# Fitting a helical minibinder to an IalB family protein

The binder covers a surface made mostly of strands, where hydrophobic patches lie among polar and charged side chains, with loops at the edges. This surface belongs to an IalB family protein from Candidatus Pelagibacteraceae. All structures and effects on binding described here are computed predictions, not laboratory measurements.

Target: MFKKLHLKIVFLFFSIFLIQNVNSEESKNQPNSLTKQYRDWVYRCVNVNKKNQCEILQTLTINNTNIQFSFAFSNFINDENELKEVLNIITPLGINVQKKVELKFHKGTVVNLPITRCEVFGCVISLSNNSPDNAIVSLFNQIKDSMNKSIYFELSIDAFQKEPIVIKSSLQGFNNAYKELSKSRS

Starting binder: SLEAEIEKYKARLLKRGVPEEDIISLMMAYQRYASQRSGPEEADKLLVKMLKRYLDSVDRRRKKKKDDDD

Modelled complex:
């Protein structure tokens, strides 16, 4: 009777220990973060330089490849204590950086965006309503309005092939993710 | 610390007139990239290197403009 009871206790203790170790490893490999799924969009907050920085994010992988795109929308408080927003699109490397990337919304506009710069992790398109250029602010607002009105958009990129690379992005959950983002202040 | 270095280079970039949204966009993109590959300390080291290179580029452009104006 004692031998059976000790064996069961030791077995339960091992199970608890393994669960705790898995949680510790996850904490080491990722910054302190909060995530919430809104259909095809993720609301996430991470600690960046001791500040809680939040974004809404969609990452797309082209089927049967390891080619990834990301779309991120975040906010921040600028030097004038105003709430501003930034759109960040990351494309794979190996694209034609001399051509603009096309966004075609289900409802709303077709827009063409220049690539801002390329980094080791991909080519970056950055757009914000914090720009002193009214044309850039207007373009940012046009994109945001189209994202709120549409259920999808298509992104087209020239990659030196016969046809452009086209990615279809779902906007299902964007409005709810954006509401969650709007409650957080960076 | 790495946090102090990030704030130092961020503040210097802002003082040189780099748009804050460009700094935010870069920092968030690097955080995503680094978190897929390594832990948070390695991500912060890469971020410091990136911000420093960006600052050096801005300072070279400012020095060139000053020399041309003089």
């Amino acid at each position: 009777m004692f031998k059976k009871l000790h064996l069961k206790i030791v077995f339960l203790f091992f199970s608890i220990f393994l669960i705790q170790n898995v949680n510790s490893e996850e904490s080491k490999n990722q910054p302190n973060s909060l995530t919430k799924q809104y259909r095809d969009w993720v609301y996430r907050c991470v600690n960046v330089n001791k500040k809680n920085q939040c974004e809404i994010l969609q990452t797309l992988t082209i089927n049967n490849t390891n080619i990834q795109f990301s779309f991120a929308f975040s906010n921040f408080i600028n030097d004038e204590n105003e709430l501003k927003e930034v759109l960040n699109i990351i494309t794979p490397l190996g694209i034609n950086v001399q051509k603009k990337v096309e966004l075609k919304f289900h409802k709303g506009t077709v827009v063409n965006l220049p690539i801002t710069r390329c980094e080791v992790f991909g080519c970056v398109i950055s757009l914000s309503n914090n720009s002193p250029d009214n044309a850039i602010v207007s373009l940012f607002n046009q994109i945001k309005d189209s994202m709120n009105k549409s259920i999808y958009f298509e992104l087209s990129i020239d990659a030196f092939q016969k046809e452009p690379i086209v990615i279809k992005s779902s906007l299902q959950g964007f409005n709810n993710a954006y509401k969650e983002l709007s409650k957080s202040r960076s | 610390s790495l946090e102090a270095e990030i704030e130092k280079y961020k503040a210097r970039l802002l003082k040189r007139g780099v748009p804050e949204e460009d700094i935010i966009s870069l920092m968030m993109a690097y955080q995503r990239y680094a978190s897929q590959r390594s832990g948070p300390e390695e991500a912060d080291k890469l971020l410091v290197k990136m911000l420093k290179r960006y600052l050096d580029s801005v300072d070279r452009r400012r020095k060139k403009k000053k020399d041309d104006d003089d």

The 70-residue binder lays helix 2 across the strands, with helices 1 and 3 alongside. Target residues are always marked as such; all others are the binder's. Each trial edits the best design so far and is compared with it.

## Helix 2 and the neighbouring helix 1 edge

Problem 1. E20 and E21 both touch target F76, and they hydrogen-bond to the backbone of target D79 and to target N130, respectively. What does E20K+E21M do?

Solution. Predicted affinity decreases, so the starting design stays. M21 keeps its nonpolar contacts, but K20 leaves target F76 and both hydrogen bonds disappear. The combined losses may be responsible.

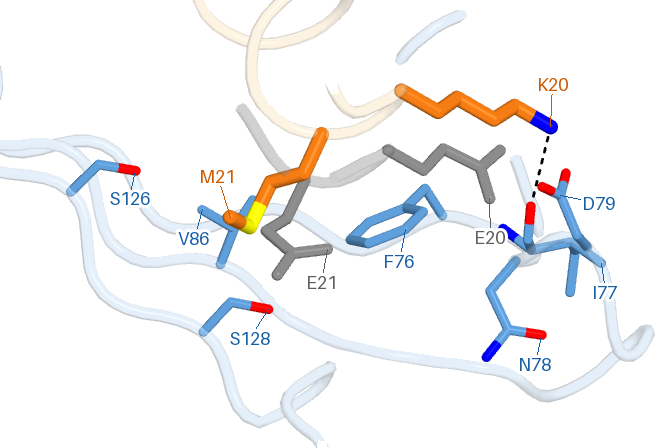
E20K+E21M near target F76, D79 and V86, with old side chains gray, new ones orange and target residues blue. In every panel, a dashed line is a polar contact in that particular model; the text goes by what most predictions agree on, which may be fewer bonds.

Problem 2. E3 touches target K50, E21 target F76, V86 and S128, and Q31 target V46, while M50 grazes target E119. How does E3L+E21A+Q31K+M50L fare?

Solution. Predicted binding is essentially unchanged, and the edits are dropped. L3 shifts to target N49, A21 keeps only target F76, and K31 and L50 make little contact. New contacts, including A29 with target I90, may offset the losses.

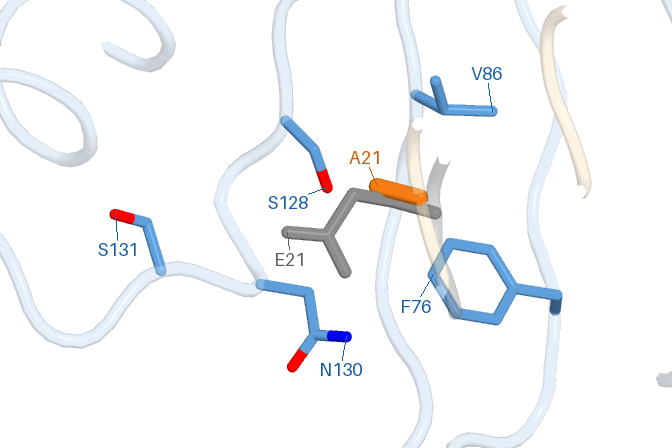
E21A near target F76, V86, S128 and N130.

Problem 3. E20 lies near the like charge of target D79, Y30 covers target V120 and F121, and Q31 meets target V46. What follows from E20L+Y30I+Q31L?

Solution. Predicted affinity stays about level, and the starting design remains. L20 still touches target F76 and I30 target F121, while L31 makes only faint contact. Keeping both aromatic rings covered may be enough.

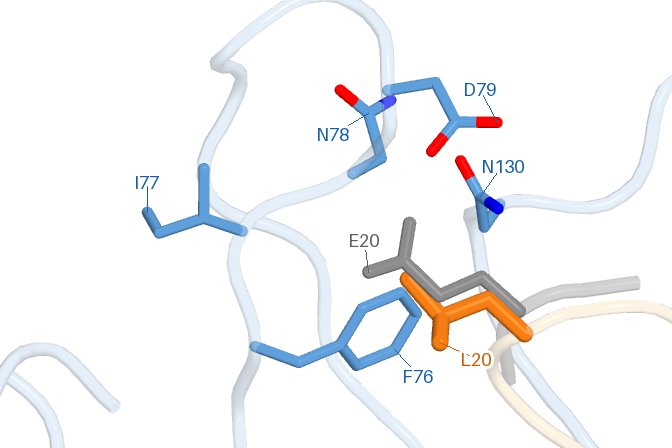
E20L near target F76, N78 and D79.

Problem 4. On helix 1, E3 rests against target K50 and I6 against target N49. What is the effect of E3D+I6M?

Solution. Predicted binding is improved, and both edits are carried forward. D3 and M6 keep the same partners, while M50 gains contact with target F121. The local contacts do not explain the gain.

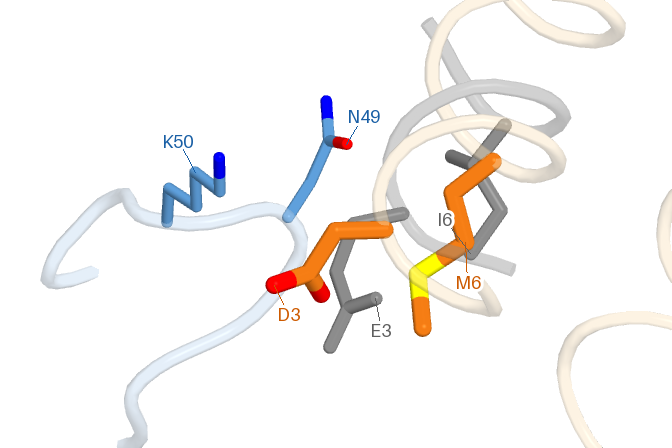
E3D+I6M beside target N49 and K50.

## Helix 2 across the strands

Problem 5. E21 and I24 touch target F76, R32 forms a salt bridge with target E55, and L47 brushes target V48. What happens with E21M+I24Q+R32D+L47Y?

Solution. Predicted affinity decreases sharply, and the binder cannot be placed reliably. R32D would set a negative charge against target E55, a plausible cause, though the other edits may contribute.

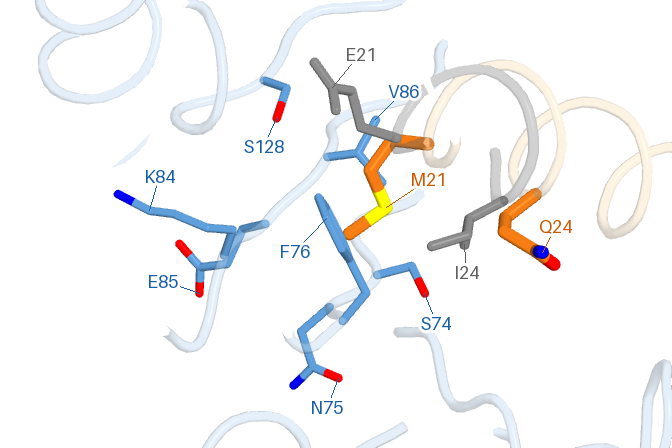
E21M+I24Q laid onto the earlier design's pose, near target F76, V86 and S128.

Problem 6. L26 contacts target V124, and Y33 lies against target V120 and F121. How does L26F+Y33T compare?

Solution. The pair is predicted to weaken binding greatly. F26 only skims target R117 and E119, and T33 has no lasting contact. Threonine is probably too short to reach the target loop, and the rigid phenylalanine may fit poorly.

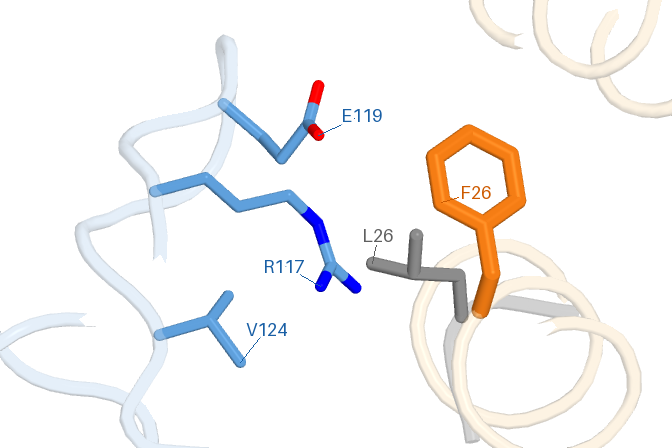
L26F near target R117, E119 and V124.

Problem 7. E21 hydrogen-bonds to target N130 and S25 to target N88, while Y33 covers target V120 and F121. What does E21H+S25L+Y33F do?

Solution. Predicted binding is strongly reduced. H21 keeps its hydrogen bond and F33 still meets target F121, but L25 trades its bond for contact with target F76 and V86. Leucine may be too bulky where the helix approaches the strands.

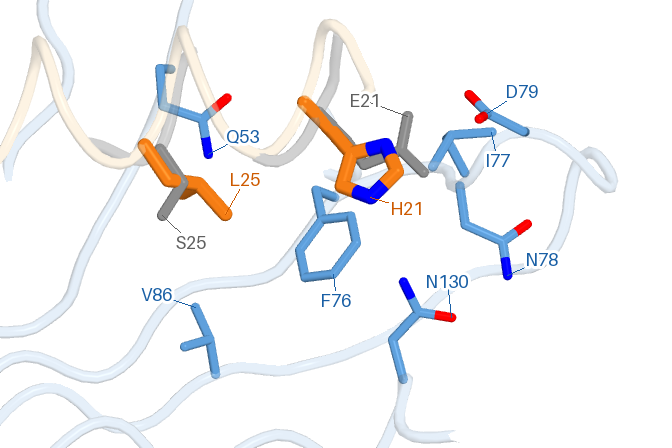
E21H+S25L near target F76, V86 and N130, with the old binder laid onto the new pose.

Problem 8. E7 hydrogen-bonds to target N49, as S25 does to target N88. What comes of E7Y+S25L?

Solution. Predicted affinity decreases steeply. Both new side chains touch the old partners without hydrogen bonding, and E21 loses its bond to target N130. Two large losses now share S25L, which suggests crowding, although neither isolates it.

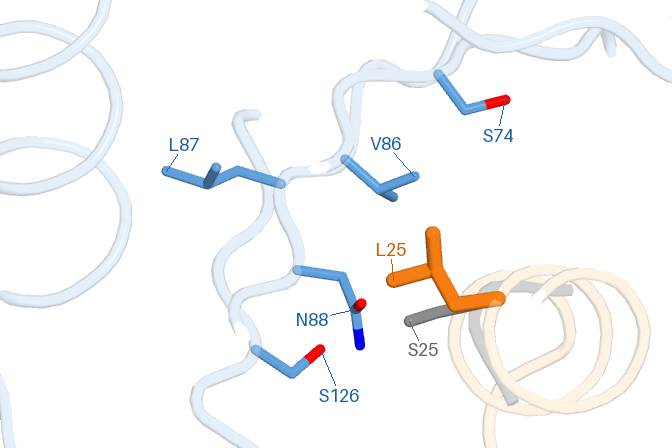
S25L near target V86, N88 and S126.

Problem 9. E7 bonds to target N49, while R32 pairs with target E55 and lies along target L57. How does E7V+R32N fare?

Solution. Predicted binding is greatly reduced, with no dependable arrangement of the complex. Short, neutral asparagine cannot replace the salt bridge, which may be decisive, though valine also removes a hydrogen-bonding group.

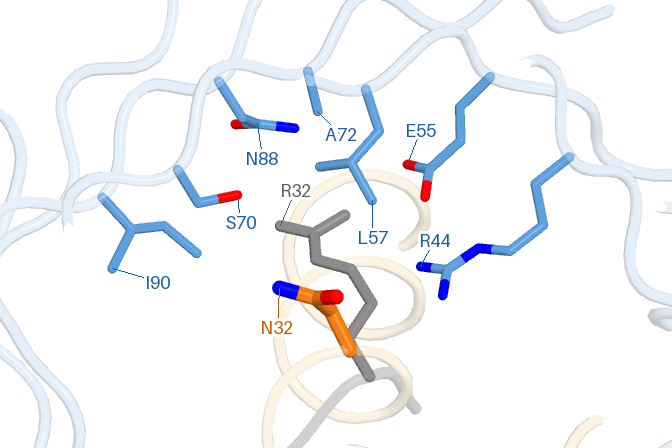
R32N near target R44, E55 and L57.

## Where helices 2 and 3 meet the target

Problem 10. A29, Y30 and M50 surround target F121, Y30 also hydrogen-bonds to target E119, and Y54 touches target R117. What does A29Q+Y30R+M50L+Y54W do?

Solution. These edits are predicted to weaken binding severely, and no trustworthy placement emerges. Polar side chains at 29 and 30 may suit the ring of target F121 poorly, but no single edit can be blamed.

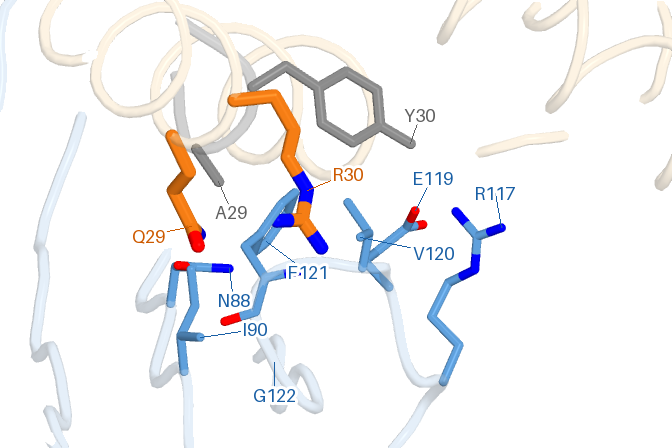
A29Q+Y30R laid onto the earlier design's pose, near target I90, E119 and F121.

Problem 11. Y30 contacts target E119 and F121, S57 just reaches target R117, and D59 and R61 have no stable target partners. What follows from Y30G+S57E+D59N+R61E?

Solution. Predicted affinity increases, and all four edits are kept. E57 forms a salt bridge with target R117, G30 hardly meets target F121, and N59 and E61 remain unengaged. A29 gains target I90, and S25 switches its hydrogen bond to target S126. The charge pair probably helps, and removing the ring may let helix 2 resettle.

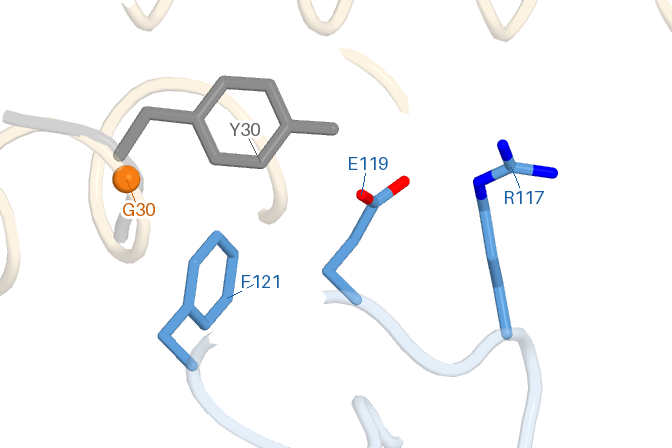
Y30G near target R117, E119 and F121.

Problem 12. I24 touches target F76, S25 target N88 and S126, and L26 target E119. What is the effect of I24V+S25G+L26Q?

Solution. The set is predicted to strengthen binding and joins the best design so far. V24 touches target Q53 and F76, the G25 backbone hydrogen-bonds to target N88, and Q26 bonds to target R117 while resting on target V124. Glycine may allow a closer approach, and glutamine plausibly suits this partly charged patch.

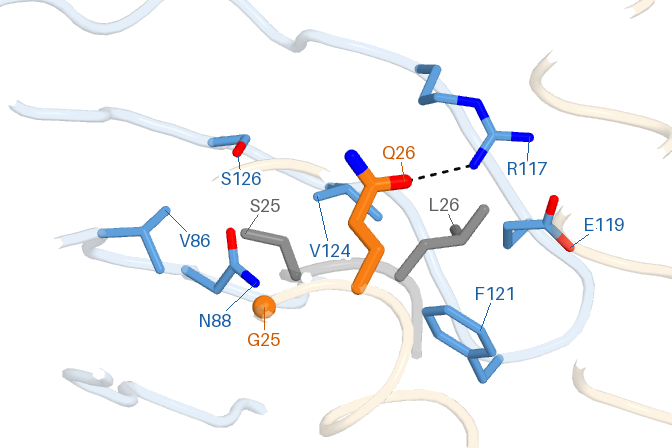
S25G+L26Q near target N88, R117 and V124.

## Around the rim and along helix 3

Problem 13. P19 meets target P132, D22 hydrogen-bonds to target S126, and V24 touches target Q53 and F76. How does P19A+D22N+V24A compare?

Solution. Predicted binding is reduced. A19 loses steady contact, N22 lacks the hydrogen bond, and A24 keeps only target F76. Several small losses probably add up, despite a new salt bridge from D3 to target K50.

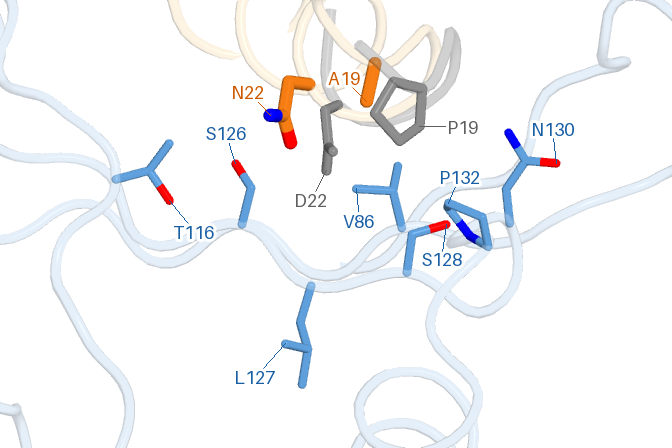
P19A+D22N near target T116, S126 and P132.

Problem 14. D3 lies against target K50, M27 against target V48, and Y54 against target R117. What happens with D3E+M27V+Y54Q?

Solution. Predicted affinity decreases. E3 gains a salt bridge with target K50 and V27 keeps its partner, but Q54 scarcely reaches target R117. Aromatic rings often pack well against arginine, so losing the tyrosine may outweigh the new bridge.

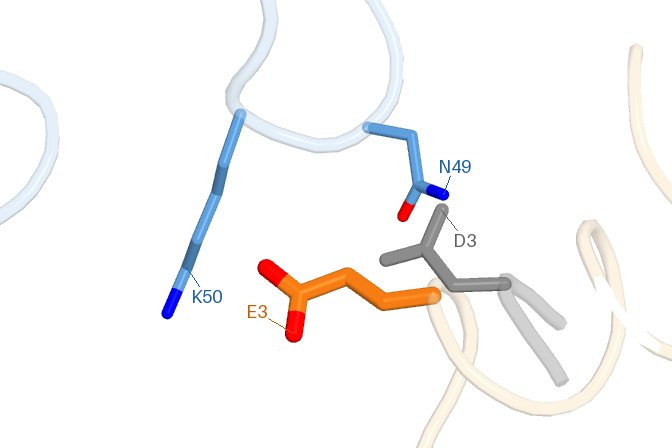
D3E beside target N49 and K50.

Problem 15. E20 touches target F76, Q31 hydrogen-bonds to target R44, R32 bonds to target E55 and S70, and M50 meets target E119 and F121. What does E20Y+Q31Y+R32V+M50R do?

Solution. Predicted binding is drastically reduced, leaving the binder's position uncertain. Aspartate, asparagine and valine at 32 have all accompanied this result, which points to the arginine, although it is never changed alone.

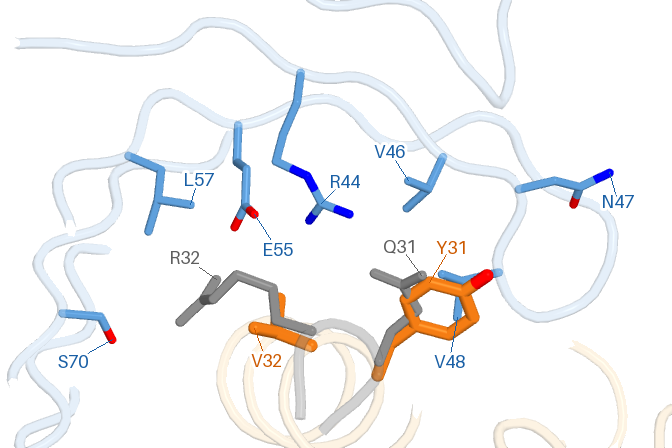
Q31Y+R32V laid onto the earlier design's pose, near target R44, V46, E55 and L57.

Problem 16. M6 rests on target N49 and Y54 on target R117. What comes of M6S+Y54S?

Solution. Predicted affinity decreases markedly. S6 hydrogen-bonds to target N49, but S54 no longer reaches target R117, and Q26 loses both its partners. The tyrosine may help organize the contacts around that arginine.

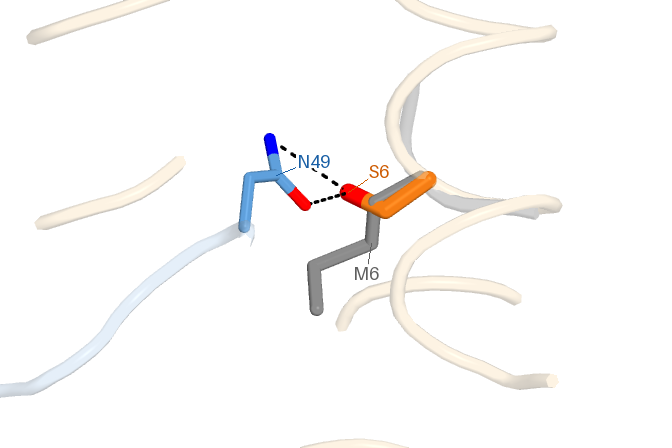
M6S beside target N49, with the old binder laid onto the new pose.

Problem 17. M50 lies against target E119 and F121, and Y54 against target R117. How does M50E+Y54R fare?

Solution. The pair is predicted to weaken binding greatly, and the complex has no reliable geometry. Repulsion is a likely reason, since E50 would face target E119 and R54 would face target R117.

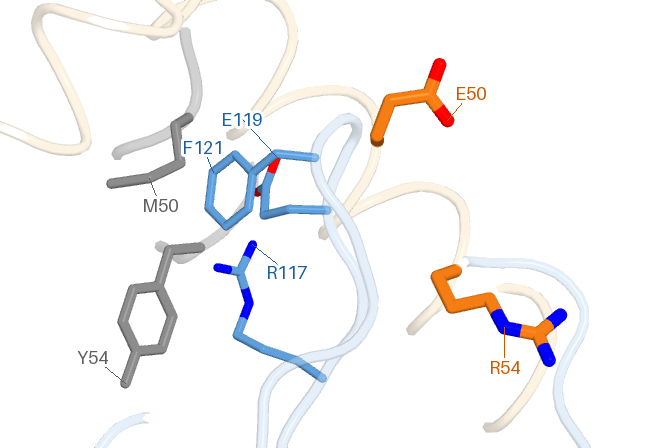
M50E+Y54R laid onto the earlier design's pose, near target R117, E119 and F121.

Problem 18. M6 touches target N49, Q26 and Y54 both engage target R117, and S38 sits in a loop without a stable target partner. What follows from M6I+Q26L+S38V+Y54R?

Solution. Predicted binding is reduced. I6 keeps its partner and V38 gains none. L26 touches target E119 and F121 but cannot replace the glutamine's hydrogen bond, while R54 presses a like charge against target R117. Poorer pairing with that arginine probably contributes.

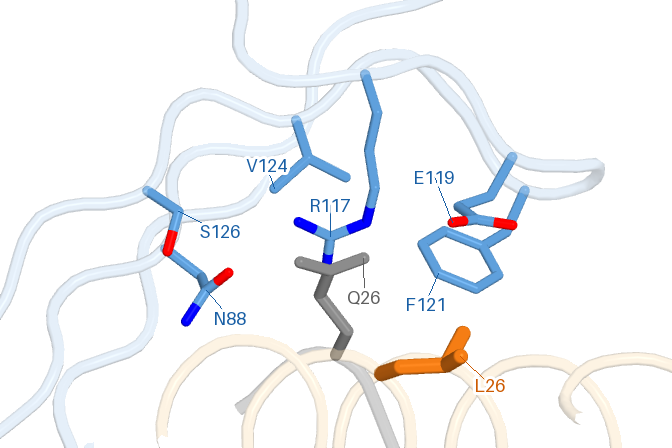
Q26L near target R117, E119, F121 and V124.

## The whole interface

The best design overall comes from trial 12 and carries E3D+I6M+I24V+S25G+L26Q+Y30G+S57E+D59N+R61E. Its predicted binding is greatly improved over the start, and its interface is modelled with confidence.

Final binder: SLDAEMEKYKARLLKRGVPEEDIVGQMMAGQRYASQRSGPEEADKLLVKMLKRYLDEVNRERKKKKDDDD

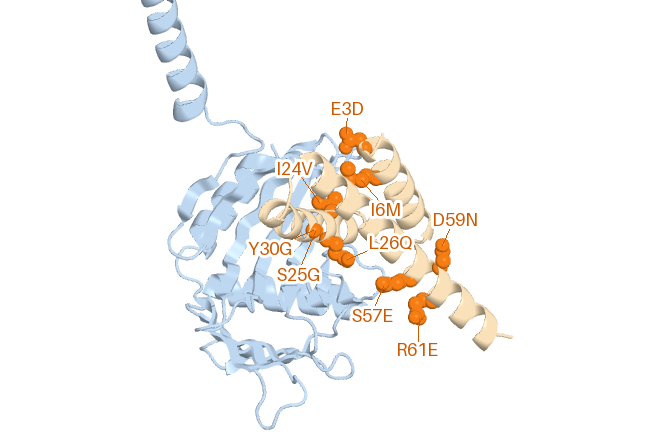
The final complex, with the target pale blue, the binder pale orange and side chains that differ from the start as orange spheres.

Because every trial combines edits, preferences at single positions are inferences. The predictions favor an interface carried by helix 2, with arginine at 32 pairing with target E55, very small residues at 25 and 29, and room for glycine at 30. They also favor nonpolar cover for the target's aromatic rings: V24 at target F76, and A29, Y33 and M50 around target F121.

Target R117 appears best matched by a hydrogen-bonding glutamine at 26, tyrosine at 54 and a negative charge at 57. Positions 3, 20, 21 and 31 tolerate some changes. The predictions disfavor replacing R32, adding bulk at 25, shrinking the aromatic residues at 33 and 54, and setting like charges against target E55, R117 or E119.